# Substitutions in a minibinder against GcrA

The target was the cell cycle regulator GcrA.

Target sequence: MSKVINYTVEQTESLKSDYLAGVSVETIANAMGKSVRSVVAKLSREGVYTPKAYVGKSGEKPVKKDTVADAIGAVLNMSEPEIESLTKANKTALSKIFVALANSKPV

Starting binder: SPLSFYELNQMISRKFDKSLEKIRRVSSVKELVRVNQDMERFLARAMKKARNERDEVLVQNYLEMFYYNVRRKYKRLKQ

In silico complex, binder last:
């Protein structure tokens, strides 16, 4: 039963409505506990999926950890070995540090 | 004159905080989409002011942080 019925009728109508209203497939998939691929396939079977043109590039891709570490290093004028050490930290921690640096004026 | 990294951040930070406050108050998916699209347009304009990779990473970092909050709110609106 549950394996054959991946989306209930109610779930199908809800995801179609939200997608057409402008909610991203990533946001829908996260909320439903489904993969993006599964949601895209369902919307395609329902005839409402529109391959993205430019909006899907608007930052649905996460910033890579090494990119954040490089930006911190640029602010602090860090050496390459110091930046490499930063890449070992959790990305969320680096993002918080980067915002804190951006909120602070240099001396 | 072009914005410094710190001036760019100050501009984005103010809008980001206001937009997060709006997210807290939305009561429908349509409202959430409007707040999200408004922030996307704002950050697209901010990206045009970015002068280097550090500025671009700043804008992208705010966008990712914003989407995290949008996704949390959407989940709450659905249950």
């Amino acid at each position: 039963m549950s394996k054959v019925i991946n989306y209930t009728v109610e779930q199908t109508e809800s995801l179609k409505s939200d997608y057409l209203a402008g909610v991203s497939v990533e946001t829908i998939a996260n909320a439903m506990g489904k993969s993006v691929r599964s949601v895209v396939a369902k919307l395609s079977r329902e005839g409402v999926y529109t391959p993205k043109a430019y909006v899907g590039k608007s930052g649905e891709k996460p910033v890579k950890k090494d990119t954040v570490a490089d930006a911190i290093g640029a602010v602090l004028n860090m050496s390459e070995p110091e930046i490499e050490s930063l890449t070992k930290a959790n990305k969320t921690a680096l993002s918080k540090i980067f915002v804190a640096l951006a909120n602070s004026k240099p001396v | 004159s072009p914005l410094s990294f710190y001036e760019l951040n100050q501009m984005i930070s103010r809008k980001f905080d206001k937009s997060l406050e709006k997210i807290r108050r939305v009561s429908s998916v349509k409202e959430l989409v409007r707040v999200n699209q408004d922030m996307e347009r704002f950050l697209a304009r901010a990206m045009k002011k970015a002068r280097n990779e550090r500025d671009e990473v700043l804008v992208q970092n705010y966008l990712e942080m914003f989407y995290y909050n949008v996704r949390r709110k959407y989940k709450r609106l659905k249950q």

Every structure and outcome here reflects a computed prediction of the interface, and none was measured in a laboratory.

1. N9P+L58K+R71L was predicted to be strongly deleterious relative to the starting binder, the initial template. No reliable pose emerged. Binder N9 had hydrogen-bonded to target N103 and the A102 backbone, L58 had packed against target F98, and R71 had formed a salt bridge with target E60. Proline probably disturbed helix 1, but the three effects could not be separated.

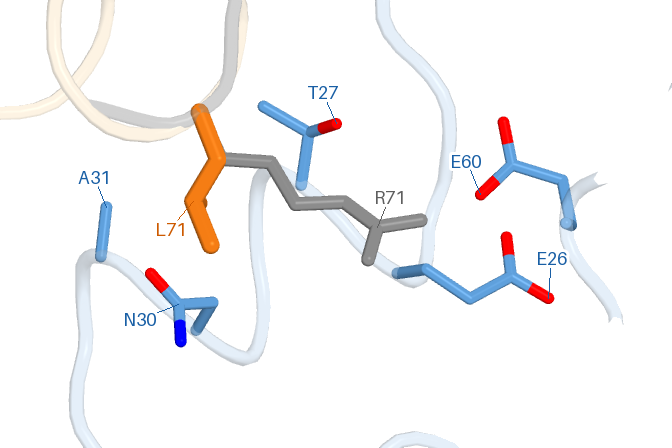
R71L, overlaid on the template's pose near target T27 and E60, with the old side chain gray, the new one orange and target residues blue. Each close-up shows one of several predicted models, with close polar atoms joined by dashes; the text follows the consensus of the predictions, so the two can differ.

2. Y6S was expected to reduce affinity. In helix 1, the tyrosine had rested against target A102, K105 and P106, whereas serine made no lasting contact. The pose shifted, and the binder lost its F5 contact with target V75 and hydrogen bonds from N9 and N61. The large ring probably helped seat this helix.

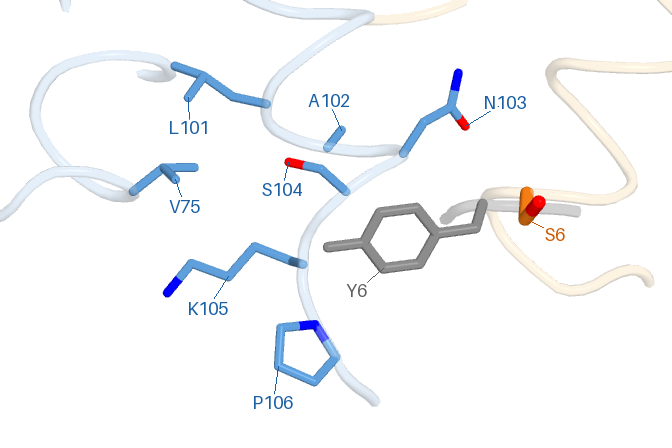
Y6S beside target A102, K105 and P106.

3. For R54A, the predicted effect was neutral, and the template was retained. The helix 3 arginine had packed on target V75 and F98, while alanine only grazed them and A71. That packing apparently contributed little, or was offset by the cost of holding a charge beside nonpolar residues.

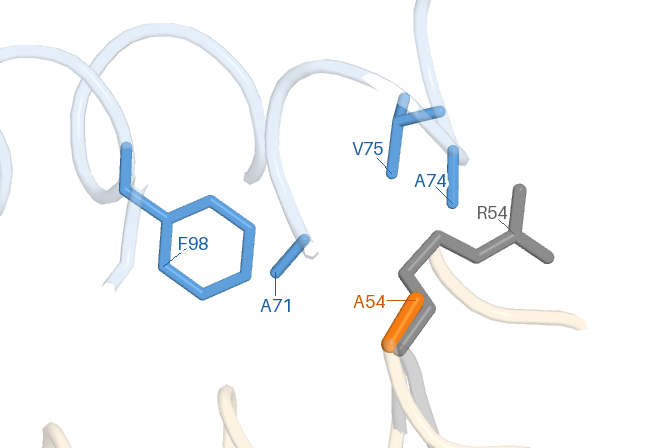
R54A beside target A71, V75 and F98.

4. E64H had a strongly negative predicted effect. No credible pose remained. From helix 3, the glutamate had packed on target P62, hydrogen-bonded to the V63 backbone and paired with K91. Histidine is usually uncharged and differently shaped, so it probably could not serve both the backbone and the lysine.

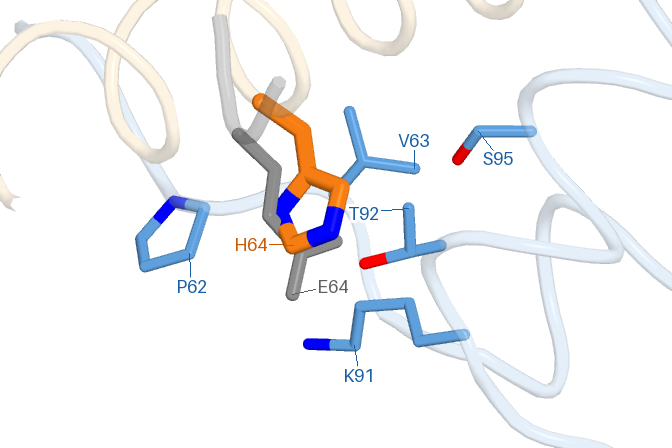
E64H near target P62, V63 and K91.

5. V33L+E64G+K75E was expected to reduce affinity sharply. The complex could not be modelled with confidence. Binder V33, in helix 2, had fitted against target A21, G22 and V23, and K75 had rested on target A31. Losing the E64 carboxylate again was a plausible cause, although the other substitutions could have contributed.

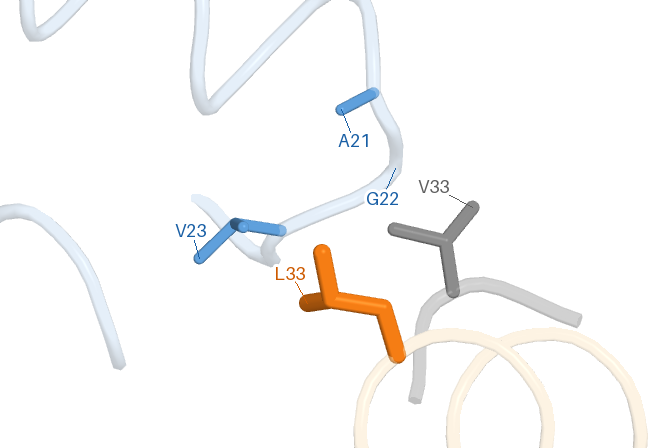
V33L beside target A21, G22 and V23.

6. N61L was predicted to be beneficial, and this candidate became the template. The helix 3 asparagine had hydrogen-bonded to target S95. Leucine gave up that bond but still packed on S95 and also reached V63 and F98, suggesting that this largely nonpolar site rewarded burial more than a polar bond. Elsewhere, binder Q60 gained a hydrogen bond to the target K61 backbone, binder E53 approached the like-charged target D70, and contacts with target P106 and V99 faded.

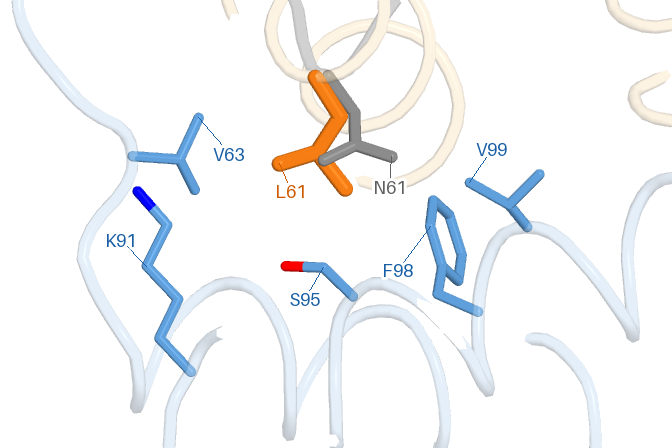
N61L among target V63, S95 and F98.

7. With F5R+L58D+Q60E, the predicted effect was strongly negative. Binder F5 had covered target V75, F98 and A102, but arginine found no stable partner. Aspartate at 58 scarcely reached target F98, and glutamate at 60 lost the glutamine's hydrogen bonds to the target backbone. The pose moved, breaking the hydrogen bonds of binder N9. Placing charges against a hydrophobic patch was a likely cause.

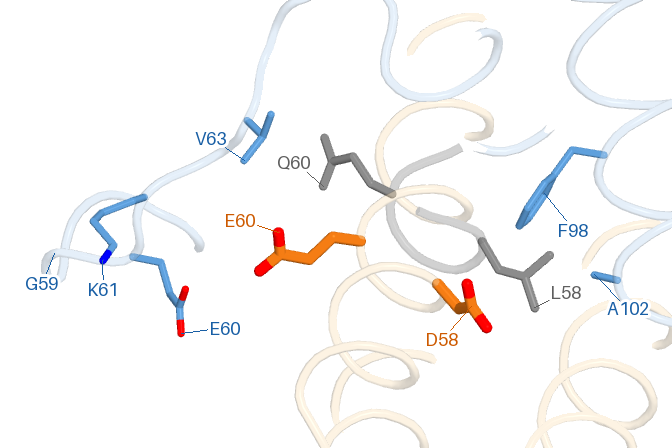
Q60E and L58D near target G59, K61, V63 and F98.

8. Y6Q+R54F+E64I was predicted to be highly deleterious. Neither glutamine at 6 nor isoleucine at 64 held a target contact, so the packing on target A102 and the salt bridge to K91 disappeared. In a shifted pose, binder F54 lay on target T67, away from the arginine's former site, and binder F5 left its hydrophobic patch. The result was consistent with the earlier losses at binder positions 6 and 64.

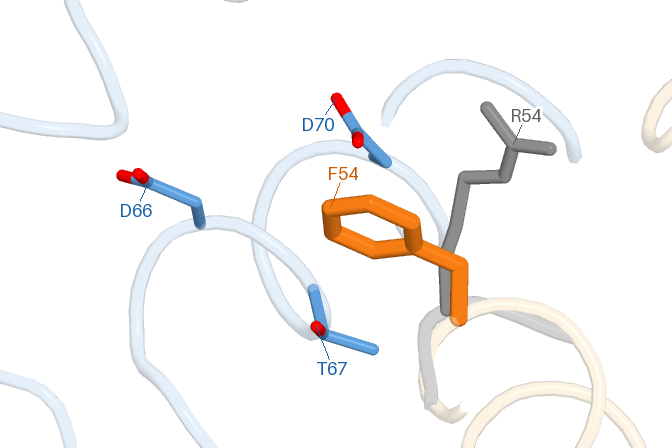
R54F near target D66, T67 and D70, with the old binder overlaid on the new pose.

9. A large drop in affinity was expected for Q10N+V57M+K75Y. No dependable pose was found. Binder V57 had nestled among target V63, V68, A71 and F98, while Q10 and K75 had touched target V107 and A31, respectively. Methionine may have been too long for the valine's site, but it was not tested alone.

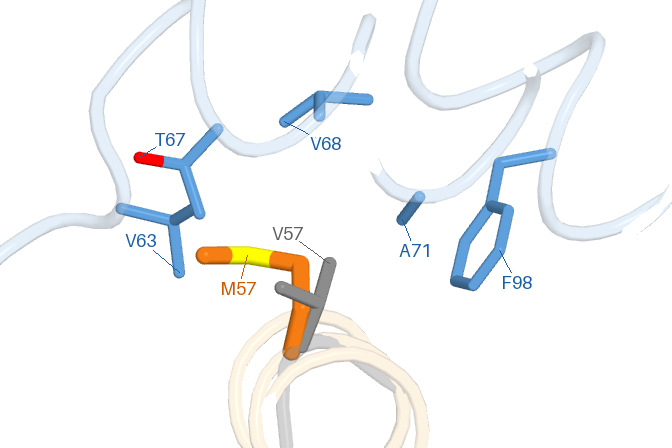
V57M, overlaid on the template's pose among target V63, V68, A71 and F98.

10. Y6W+V57L+K75R also had a strongly negative predicted effect. The pose shifted, with binder W6 on target A74 and I83 instead of A102 and K105. Leucine at 57 kept target V68 and F98 but exchanged V63 and A71 for T67, while arginine at 75 stayed on target A31. Binder F5 and R54 both lost target V75. Extra bulk may have displaced the binder despite the conservative chemistry.

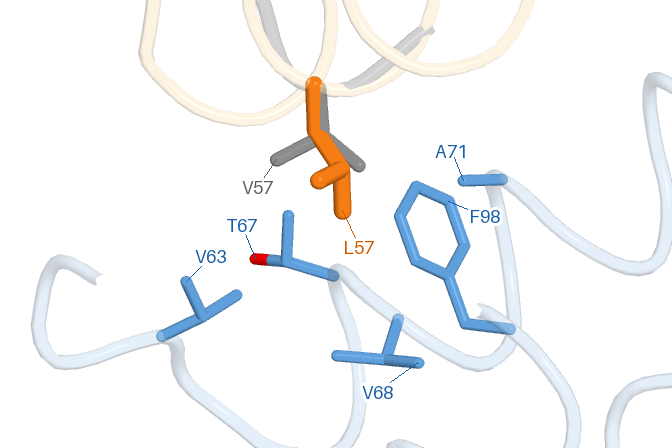
V57L near target T67, V68 and F98, with the old binder overlaid on the new pose.

11. V29A+R54M+L58V was expected to weaken binding greatly. It yielded no trustworthy pose. Binder V29 had packed on target D18, and L58 on target F98, and both became shorter. Since position 54 had tolerated alanine, lost packing at 29 or 58 seemed the likelier explanation, though methionine was not ruled out.

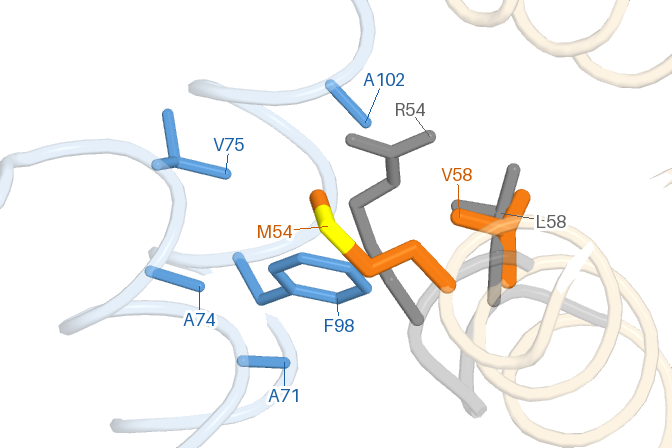
R54M and L58V near target A74, V75 and F98.

12. R54K+Y67E+R71Q was expected to enhance affinity, and all three substitutions were carried into the template. Binder K54 packed on target A71, A74 and V75, where arginine had touched A74, V75 and F98. Binder Y67 had only brushed target G59, and glutamate made no persistent contact. Glutamine at 71 preserved the packing on target T27; the arginine's original salt bridge was already absent from the preceding template. These modest changes did not clearly explain the gain, and no single substitution could be credited.

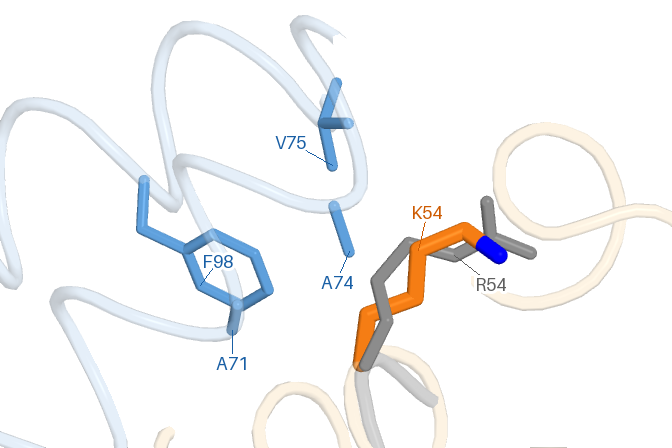
R54K beside target A71, A74, V75 and F98.

13. The predicted effect of N9R+E53A+L58R was negative. Arginine at 9 kept the hydrogen bond to the target A102 backbone but not the one to N103. Alanine at 53 removed a possible repulsion with target D70, along with packing on T67. Binder R58 still lay on target F98, yet binder F5 lost V75 and F98. New contacts, including a salt bridge from binder E40 to target K57, apparently did not compensate.

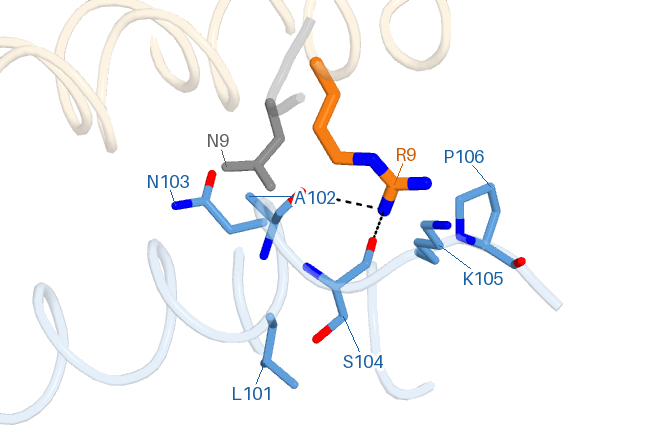
N9R beside target A102 and N103.

14. F5L+K54L+L58W was predicted to be severely deleterious. Leucine at 5 held none of the phenylalanine's contacts. Binder L54 packed on target A71 and F98, and W58 on target F98 and A102, but binder V57 lost both A71 and F98. The new side chains may have crowded out their neighbors, so staying hydrophobic was not sufficient.

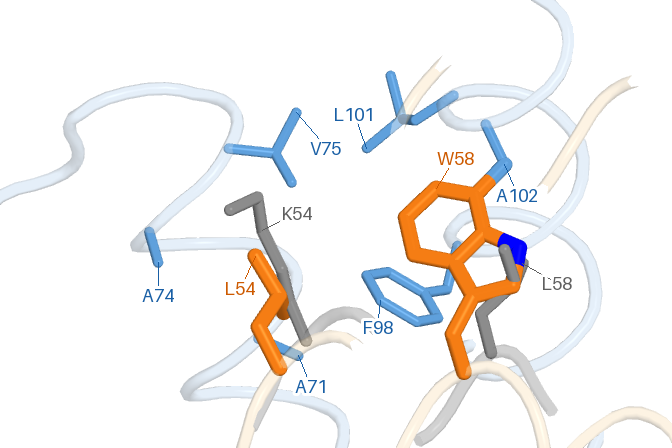
K54L and L58W near target A71, F98 and A102.

15. K54R+L58F+Q71M was expected to reduce affinity substantially. The restored arginine at 54 made only marginal contact with target V75. Binder F58 packed on target F98, and M71 added target N30 to its T27 contact. However, binder F5 lost F98, and N9 lost its hydrogen bond to target N103. As with arginine and tryptophan, a larger residue at 58 may have interfered with helix 1.

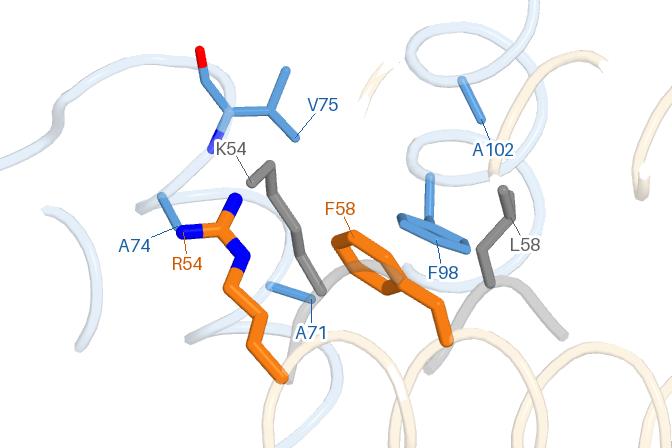
K54R and L58F near target V75 and F98.

16. For L58F+M65E+Y74M, the predicted effect was strongly negative. The binder could not be placed reliably. Its Y74, in helix 3, had hydrogen-bonded to target D18 and packed against V23, T27, I28 and A31, and methionine offered neither the ring nor the hydroxyl. Binder M65 had only skimmed target V99. Losing the tyrosine was a plausible cause, but L58F had also appeared in the previous candidate.

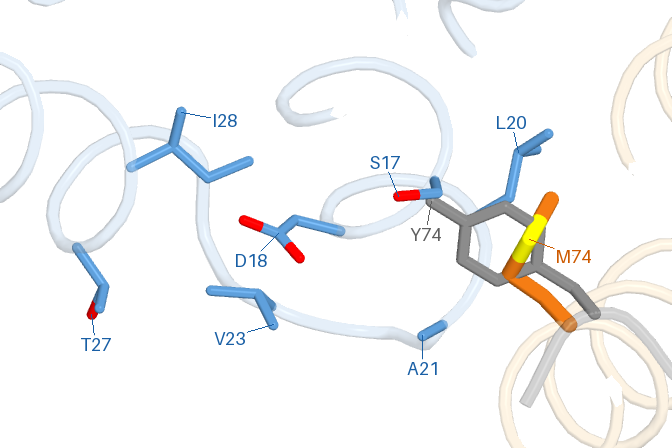
Y74M near target D18, V23, T27 and I28.

17. V29Y was predicted to be strongly deleterious. Both valine and tyrosine packed on target D18 from helix 2, so the contacts did not explain the loss. One possibility was that the ring crowded a site where binder Y74 and K78 also engaged D18.

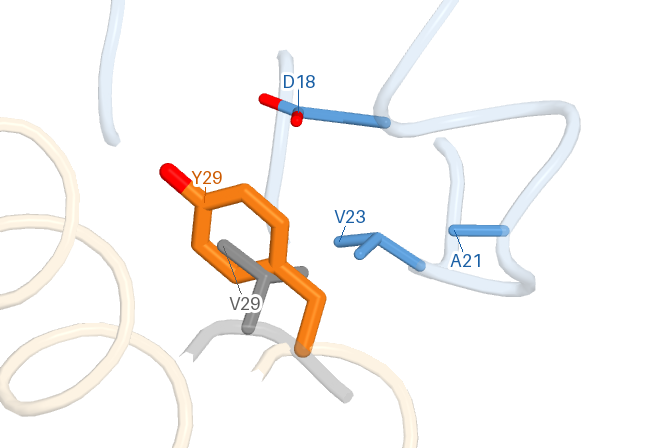
V29Y beside target D18, A21 and V23.

18. A large reduction in affinity was expected from K54R+L61H+E67Y. Neither binder R54 nor Y67 maintained a target contact. Histidine at 61 touched target S95 and F98, as leucine had, but binder V57 lost target F98 and binder E64 lost target P62. A polar ring may have suited this site less well than leucine, although the two reversions confounded the comparison.

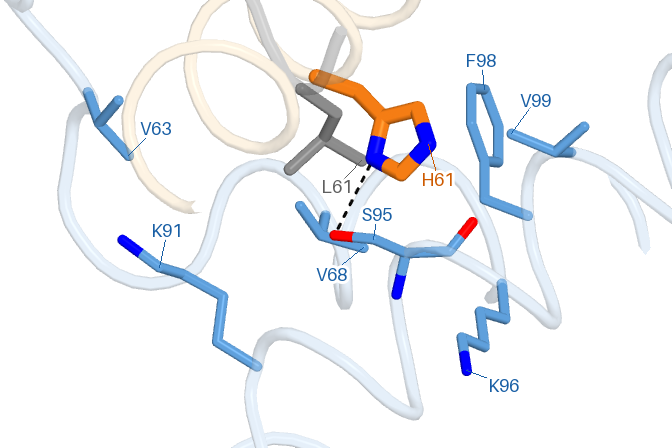
L61H near target V63, S95 and F98.

19. E53D was predicted to be neutral and was not adopted. The helix 3 glutamate had packed on target T67 while lying near the negatively charged D70. The shorter aspartate made no consistent contact, so lost packing and relieved repulsion may have cancelled, or both may have been minor.

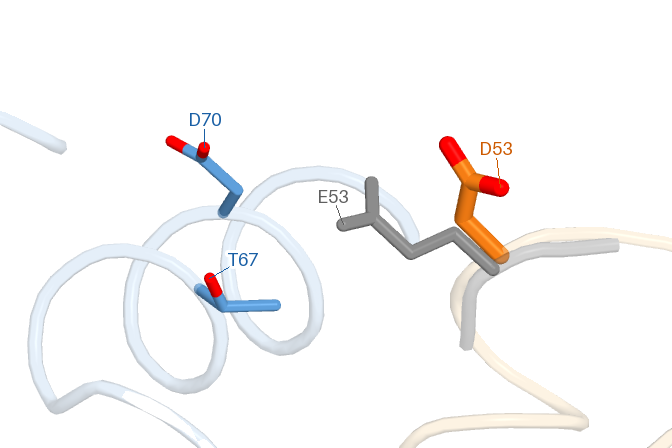
E53D near target T67 and D70.

The best design was candidate 12, carrying R54K+N61L+Y67E+R71Q. Its interface was modelled confidently, and it was predicted to bind far better than the starting binder.

Final binder: SPLSFYELNQMISRKFDKSLEKIRRVSSVKELVRVNQDMERFLARAMKKARNEKDEVLVQLYLEMFEYNVQRKYKRLKQ

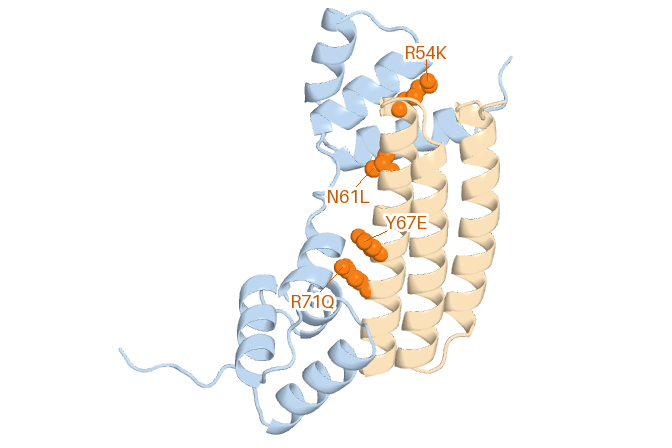
The final complex, with the target pale blue, the binder pale orange and side chains that differ from the start shown as orange spheres.

The predictions favored a closely fitted hydrophobic core around target F98, made from binder F5, V57, L58 and L61. Leucine at 61 was the only substitution predicted to help on its own. Candidates that resized or charged these core residues all fared worse, though always with other substitutions present. Beside the core, the predictions favored tyrosine at binder position 6 on target A102, and asparagine at 9 bonding to A102 and N103. An acidic side chain at 64, reaching target K91 and the V63 backbone, appeared especially important, since every replacement accompanied a large predicted loss.

At the other patch, around target D18, the favored design kept compact valines at binder positions 29 and 33, the ring and hydroxyl of Y74, and K78, which paired with D18 and hydrogen-bonded to target S14 but was never varied. Binder positions 53 and 54 each tolerated a shorter side chain, and K54, E67 and Q71 were favored as a group. Overall, the predictions argued against removing the E64 carboxylate, shrinking Y6, placing a bulky ring at 29, or adding size or charge to the binder residues surrounding target F98.